Scientist: The target is a bacterial Nif11 family protein, or possibly one domain of it. The binder is a nanobody, numbered sequentially along its chain.

Target: MSQVEIERFLGRCITDADFRVRAATSLDSACYGEGFTLSNEEKSFLRQVDYSQFRSLAEALDDSIRRR

Starting nanobody: QVQLVESGGGSVQAGGSLRLSCAASGNIDSLYLAGWFRQAPGKEREGVAALLAYTGTAYYADSVKGRFTVSLDNAKNTVYLQMNSLKPEDTALYYCAALIRITDSSGRSRRLYFYWGQGTQVTVSA

Structure prediction before any mutation:
């Protein structure tokens, strides 16, 4: 519903490889399990994101963060 | 449409500093995520830093953490990468990228896309 909620979702995609895979596979399932409050319009936008490009950014960052 | 234009690259000796800029222009509705990538000759492109635009949370690759700082000037739609304590291994072509929602020419039909710049070269000599 808001930029804050979308950014929380994107931050989770950056830091959590398992979440990133779930979001790419089924956005609704990823959102439900983690308590995201996103409108149907926002979910529609997030389903169109090219997660392969997003993964490319996140993998180098994920390695530096995920050990924790 | 949206264009990302990088600037601020150049040559510097090890230990030096550079500040890269990435100006976004076009019919931008919302900018959500901005980031910097780099690609050294013969290597795959790798992520360097990312910034969530509104919340301001930043993420960095281990190899640059503590040396590089990503920031955003929302009024100018410009993303910066401050690079300090540069090392020869930082030599690469640096790209900015952003996840941006745009509006169409009628002011409707918003899309959320990754946009990429053309790159700016950073060369760090020993």
């Amino acid at each position: 519903m808001s930029q804050v909620e979308i950014e929380r979702f994107l931050g989770r995609c950056i830091t959590d490889a398992d979440f990133r895979v779930r979001a790419a596979t089924s956005l609704d399932s990823a959102c439900y399990g983690e308590g995201f409050t996103l409108s149907n319009e926002e979910k529609s936008f997030l389903r169109q994101v090219d997660y392969s490009q997003f993964r490319s950014l996140a993998e180098a960052l994920d390695d530096s963060i995920r050990r924790r | 449409q949206v264009q990302l234009v990088e600037s601020g690259g150049g040559s510097v000796q090890a230990g030096g500093s550079l500040r890269l800029s990435c100006a976004a222009s076009g019919n931008i509705d919302s900018l959500y995520l901005a980031g910097w990538f780099r690609q050294a000759p013969g290597k795959e492109r790798e992520g360097v830093a990312a910034l969530l635009a509104y919340t301001g949370t930043a993420y960095y690759a281990d190899s640059v953490k503590g040396r590089f700082t990503v920031s955003l000037d929302n009024a100018k739609n410009t993303v910066y990468l401050q690079m300090n304590s540069l090392k020869p291994e930082d030599t690469a072509l640096y790209y900015c990228a952003a996840l941006i929602r745009i509006t169409d020419s009628s002011g409707r039909s918003r899309r959320l896309y990754f946009y990429w710049g053309q790159g700016t070269q950073v060369t760090v000599s020993a």

What is the site like?

Colleague: It is mostly helical. The target offers hydrophobic side chains such as L10, I14, F45, V49, F54 and L57, alongside polar Q3, E7 and E41. All structures and binding verdicts here come from computation, not measurement.

Scientist: In the first round, should I expect Y32F/L33F/L52N/L112N to leave binding intact, or change it?

Colleague: Change it, much for the worse, in the prediction. Originally, Y32 and L33 in CDR1 lie against target Q3, I6, I14 and F54, L52 in CDR2 meets target E7, and L112 in CDR3 covers target F45, L46 and V49. The variant has no reliable pose. Polar asparagine seems ill suited to that last, greasy patch, but any of the replacements could contribute.

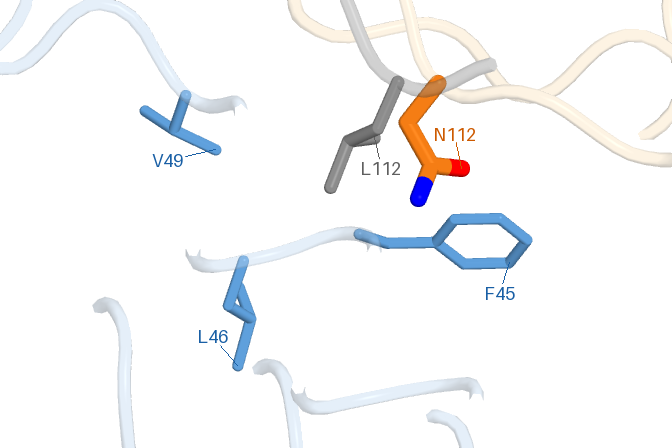
L112N by target F45, L46 and V49, overlaid on the earlier pose, with the old side chain gray, the new one orange and target residues blue. Here and below, any dashes link polar atoms that lie close in one sampled model; a bond that most other predictions lack is treated as absent in the text.

Scientist: Does Y54K outperform the template, our best design so far, which is still the starting one?

Colleague: No, it is predicted to underperform. The CDR2 tyrosine rests on target Q3 and V4, and its backbone hydrogen-bonds to E7. Losing the ring may cost packing in this template, but the lysine variant cannot be placed with confidence.

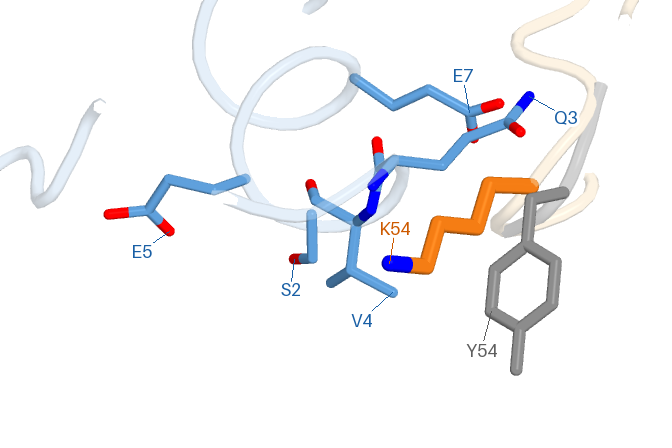
Y54K overlaid on the earlier pose, near target Q3, V4 and E7.

Scientist: Judge L33F/Y54N/L99W/F114M: does binding drop?

Colleague: Yes, predicted binding drops steeply. Besides changing positions 33 and 54, this alters CDR3, where L99 touches target L10 and V49, and F114 touches target V49, Q53 and F54. Larger rings at 33 and 99 might crowd the interface, though no dependable pose emerges to show it.

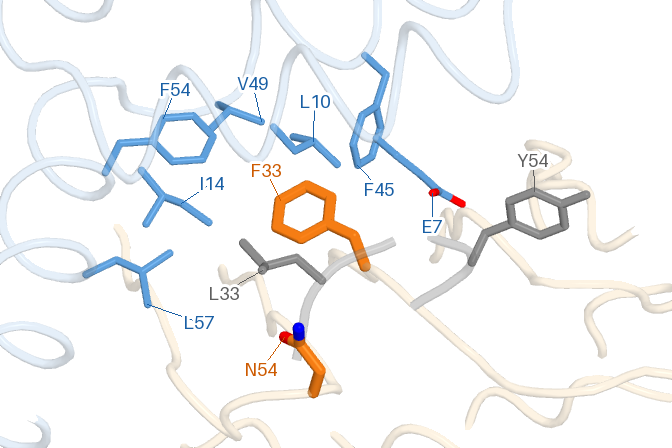
L33F and Y54N with target residues including E7, I14 and F54.

Scientist: I'd welcome your opinion on whether Y32R pushes affinity up or down.

Colleague: Far down, as modelled. The tyrosine lies against target Q3 and I6, and the arginine variant's placement is uncertain. I infer that a flexible, charged side chain is a poor substitute for a ring beside that isoleucine.

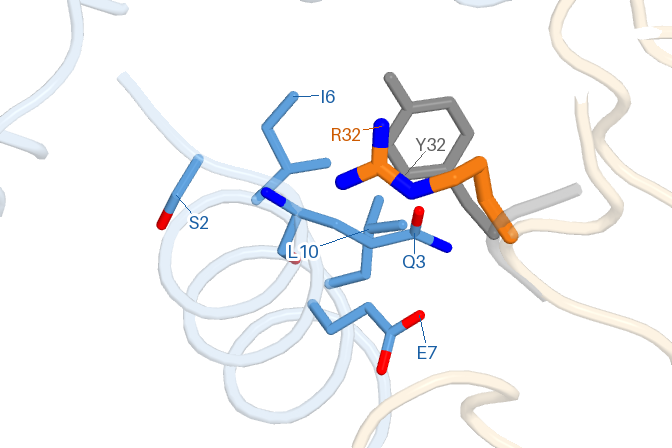
Y32R overlaid on the earlier pose, near target Q3, I6 and L10.

Scientist: Should I expect L52D to change binding?

Colleague: Yes, the computed change is large and for the worse. The leucine sits against target E7, so aspartate would bring two negative charges together while removing hydrophobic surface. That is plausible chemistry, but there is no trustworthy pose to confirm it.

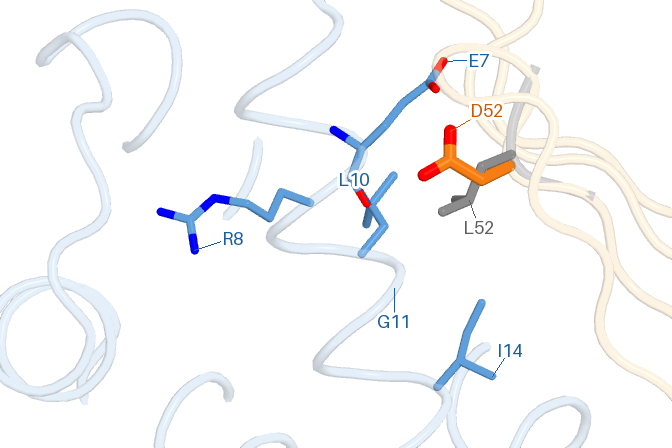
L52D overlaid on the earlier pose, near target E7, L10 and G11.

Scientist: Does L31A/Y32M/L33F/Y54L beat the template?

Colleague: No, it is predicted to fall far short, and its binding position is unresolved. In CDR1, L31 hydrogen-bonds to target Q3 through its backbone, which alanine could also do. The other replacements reshape the packing on target Q3, V4, I6, I14 and F54. L33F recurs in these large losses, but never alone.

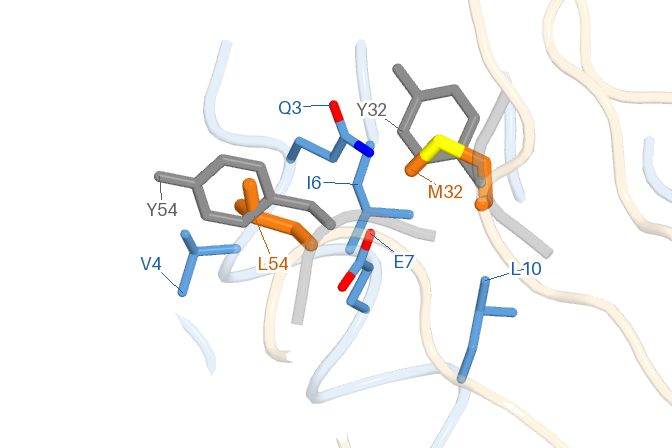
Y32M and Y54L with target Q3, V4, I6, E7 and L10.

Scientist: Judge L31N/Y54R/R101D/R110E: does binding fall?

Colleague: Yes, sharply in the model, again without a credible pose. In CDR3, both arginines lean on target F45, and R110 forms a salt bridge with E41. Reversing that charge could turn attraction into repulsion, although the changes near target Q3 may matter too.

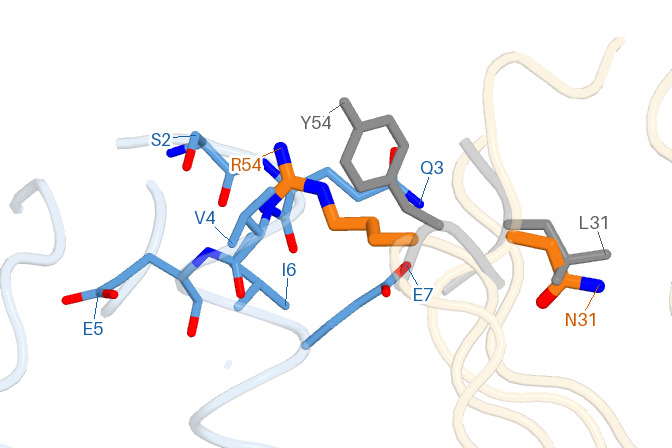
Y54R and L31N overlaid on the earlier pose, near target Q3, V4 and E7.

Scientist: Which way does F114W push affinity?

Colleague: Strongly up, by prediction. The phenylalanine packs against target V49, Q53 and F54. Tryptophan keeps the last two, trades V49 for D50, and hydrogen-bonds to the D50 backbone. Its indole offers both a broad face and an NH donor, which probably explains the gain. Framework G47 also gains a backbone hydrogen bond with target S56. This becomes the template.

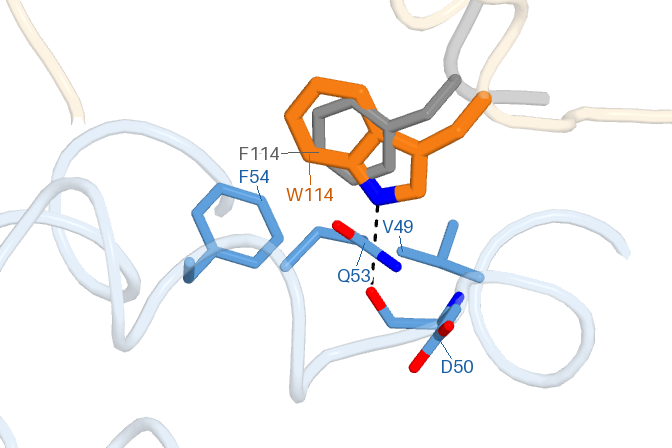
F114W with target V49, D50, Q53 and F54.

Scientist: Should I expect Y32F/Y54K/R101L/I102A to leave binding intact, or change it?

Colleague: Change it, for the better, the prediction says. F32 keeps the tyrosine's contacts in this template, target Q3, I6 and L10, so the hydroxyl looks dispensable. K54 likewise retains Q3, V4 and the backbone bond to E7. L101 adds target M1 to F45, both suitable partners for leucine, while CDR3 position 102 has no lasting contact either way.

All four carry forward, with no individual credit. Y54K was unfavorable alone, so either its effect depends on context or the others outweigh it.

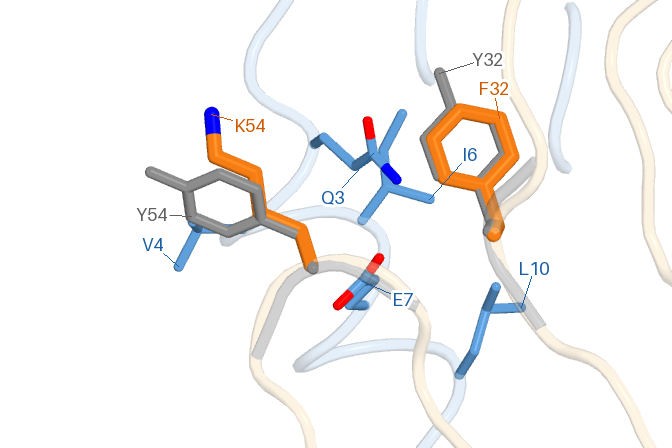
Y32F and Y54K with target Q3, V4, I6, E7 and L10.

Scientist: Does L31I/K54L/T55V/L101I outperform this template?

Colleague: No, they are predicted to perform alike, so the template stays. Positions 31, 54 and 101 keep their partners. In CDR2, valine loses the side-chain hydrogen bond from T55 to target E7 but retains the backbone bond and packing. Binder L52 and Y113 gain contact with target G11 and Q48, respectively, while F32 loses L10. These small changes may cancel.

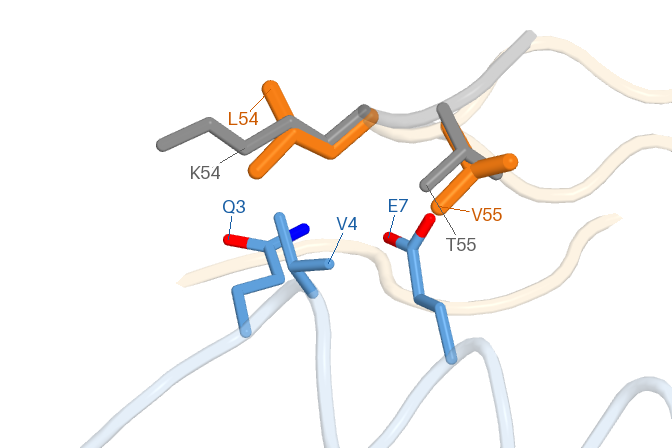
K54L and T55V with target Q3, V4 and E7.

Scientist: Judge L31R/L52K/Y59R/Y113H: does binding drop?

Colleague: Yes, modelled binding drops. In CDR2, Y59 spans target I14, T15 and L61, whereas arginine keeps only T15, so lost hydrophobic coverage is a likely cost. K52 touches target E7 without forming a salt bridge, R31 keeps the backbone bond to Q3, and CDR3 position 113 still only grazes Q48. Binder T55 also loses its packing on E7, while framework F37 gains target S56.

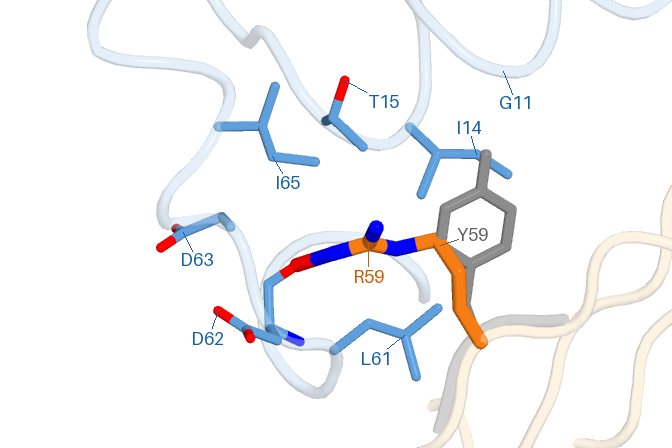
Y59R with target residues including I14, T15 and L61.

Scientist: What is your opinion of L31N/L33A/Y59H/L112M: affinity up or down?

Colleague: Well down, by computation. Alanine at 33 loses the leucine's hold on target I14 and F54, H59 keeps only I14, and binder T55 loses target V4. N31 and M112 preserve their predecessors' contacts, so I suspect the smaller side chains at 33 and 59, which leave hydrophobic surface uncovered.

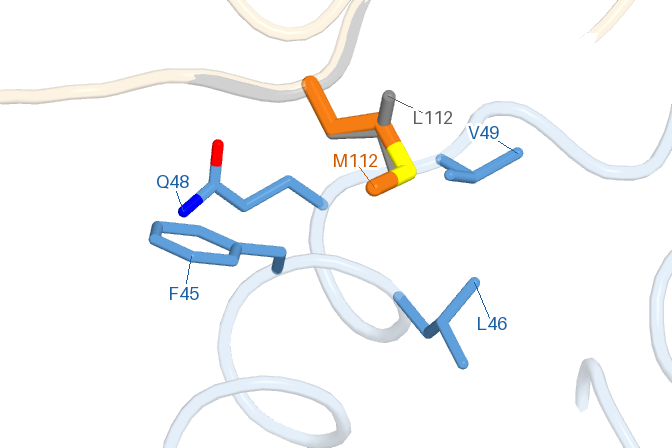
L112M with target F45, L46, Q48 and V49.

Scientist: Should I expect S30R/F32L/A53F/Y59M to alter binding?

Colleague: Yes, for the worse, according to the model. In CDR1, R30 reaches target M1 and Q3, where serine only brushed Q3. However, L32 loses target I6, and M59 loses T15 and L61. In CDR2, F53 simply keeps alanine's backbone bond to E7. Giving up the rings at 32 and 59 may outweigh the added contact.

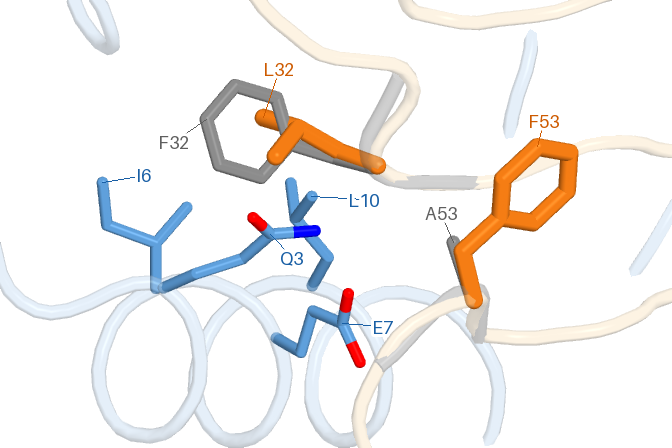
F32L and A53F with target Q3, I6, E7 and L10.

Scientist: Does A53G/K54E/R110S/R111S do better than the template?

Colleague: No, it is expected to bind less well. S110 loses the salt bridge to target E41 and most contact with F45. E54 loses target V4 and brings negative charge near E7, although the backbone bonds from 53 and 54 survive. Binder T55 stops packing on E7, F37 gains target S56, and CDR3 position 111 stays marginal. The losses at 110 and 54 are both plausible causes.

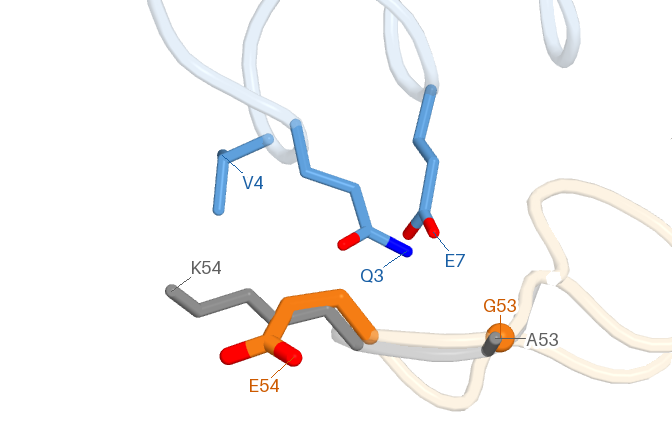
K54E and A53G with target Q3, V4 and E7.

Scientist: Judge S30I/L31I/T57I/A58P: does binding drop?

Colleague: No, predicted binding climbs, and this becomes the template. I30 settles against target Q3, which serine hardly reached, and I31 keeps its backbone bond there. CDR2 positions 57 and 58 make no consistent contact before or after. Extra packing could help, as could stiffening by proline, but the contacts cannot assign the gain.

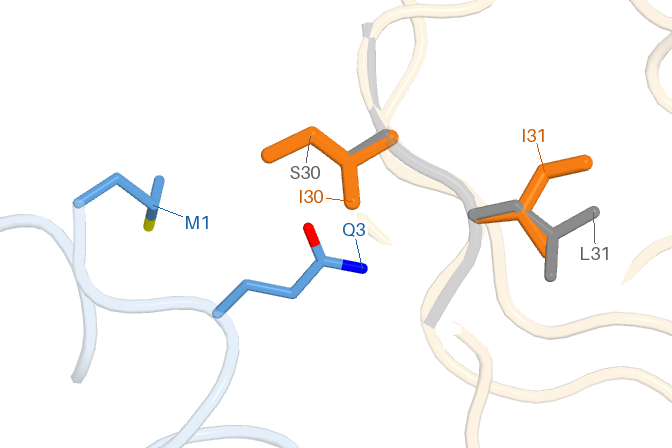
L31I and S30I with target M1 and Q3.

Scientist: Would you say F32W/L52H/Y59W/R111Y pushes affinity up or down?

Colleague: A long way down, in the prediction, with no convincing pose. F32 fits against target Q3, I6 and L10, L52 against E7, and Y59 against I14, T15 and L61, while R111 is peripheral. Bulkier rings may overfill these places, though no single replacement can be blamed.

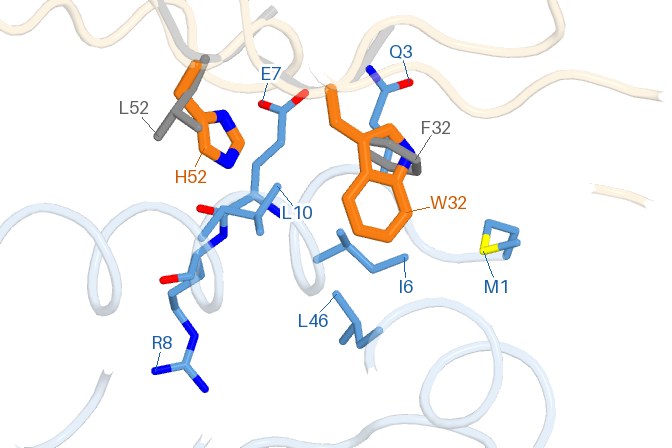
F32W and L52H overlaid on the earlier pose, near target Q3, I6, E7 and L10.

Scientist: Should I expect R111S alone to leave binding intact, or change it?

Colleague: Leave it about intact, as computed, so the template stays. Arginine and serine both just skim target Q48. That suggests R111S was not behind the earlier loss when it accompanied R110S.

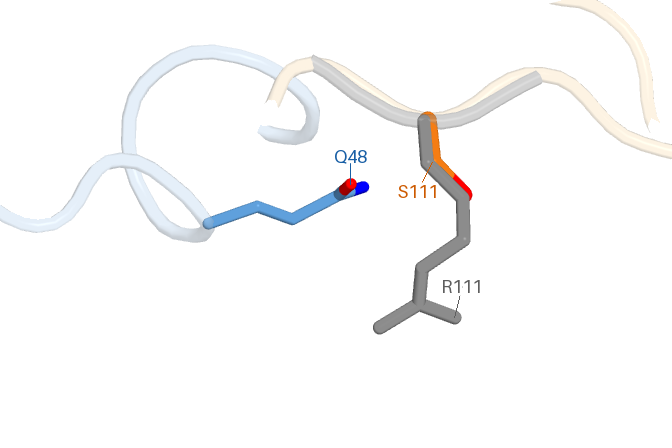
R111S beside target Q48.

Scientist: Which design is best overall?

Colleague: The current template, which carries S30I/L31I/Y32F/Y54K/T57I/A58P/R101L/I102A/F114W. It is predicted to bind far better than the start, with a confidently modelled interface.

Its sequence is: QVQLVESGGGSVQAGGSLRLSCAASGNIDIIFLAGWFRQAPGKEREGVAALLAKTGIPYYADSVKGRFTVSLDNAKNTVYLQMNSLKPEDTALYYCAALILATDSSGRSRRLYWYWGQGTQVTVSA

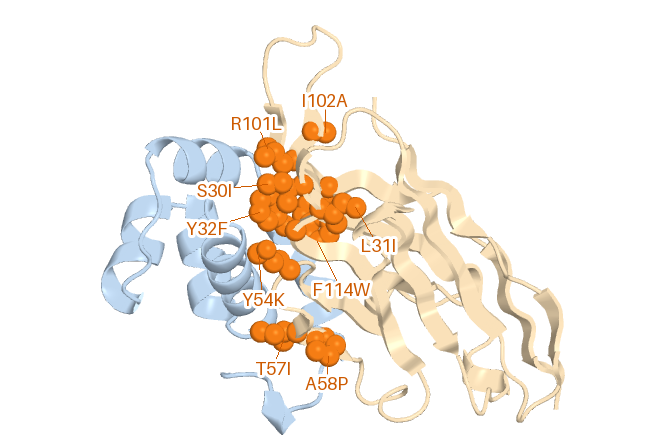
The whole final complex, with the target pale blue, the binder pale orange and side chains that differ from the start as orange spheres.

Scientist: What does this target want from a binder?

Colleague: The predictions favor close hydrophobic packing with a few well-placed polar bonds. The clearest preference is tryptophan at binder 114, against target Q53 and F54 and bonded to the D50 backbone. Nearby, they favor L99, L112 and an aliphatic residue at 101 over the target's L10, F45, L46 and V49 patch, with R110 pairing with target E41.

Elsewhere they favor phenylalanine or tyrosine at binder 32, leucine at 33 and 52, and tyrosine at 59. Every variant changing 33, 52 or 59 fares worse, though mostly in combinations. Binder 31 and 53 to 55 hold target Q3 and E7 largely through backbone bonds, and 111 tolerates serine.

The predictions argue against arginine at 32 and aspartate at 52. More tentatively, they disfavor shrinking or enlarging the side chains at 33 and 59, or removing the positive charge at 110.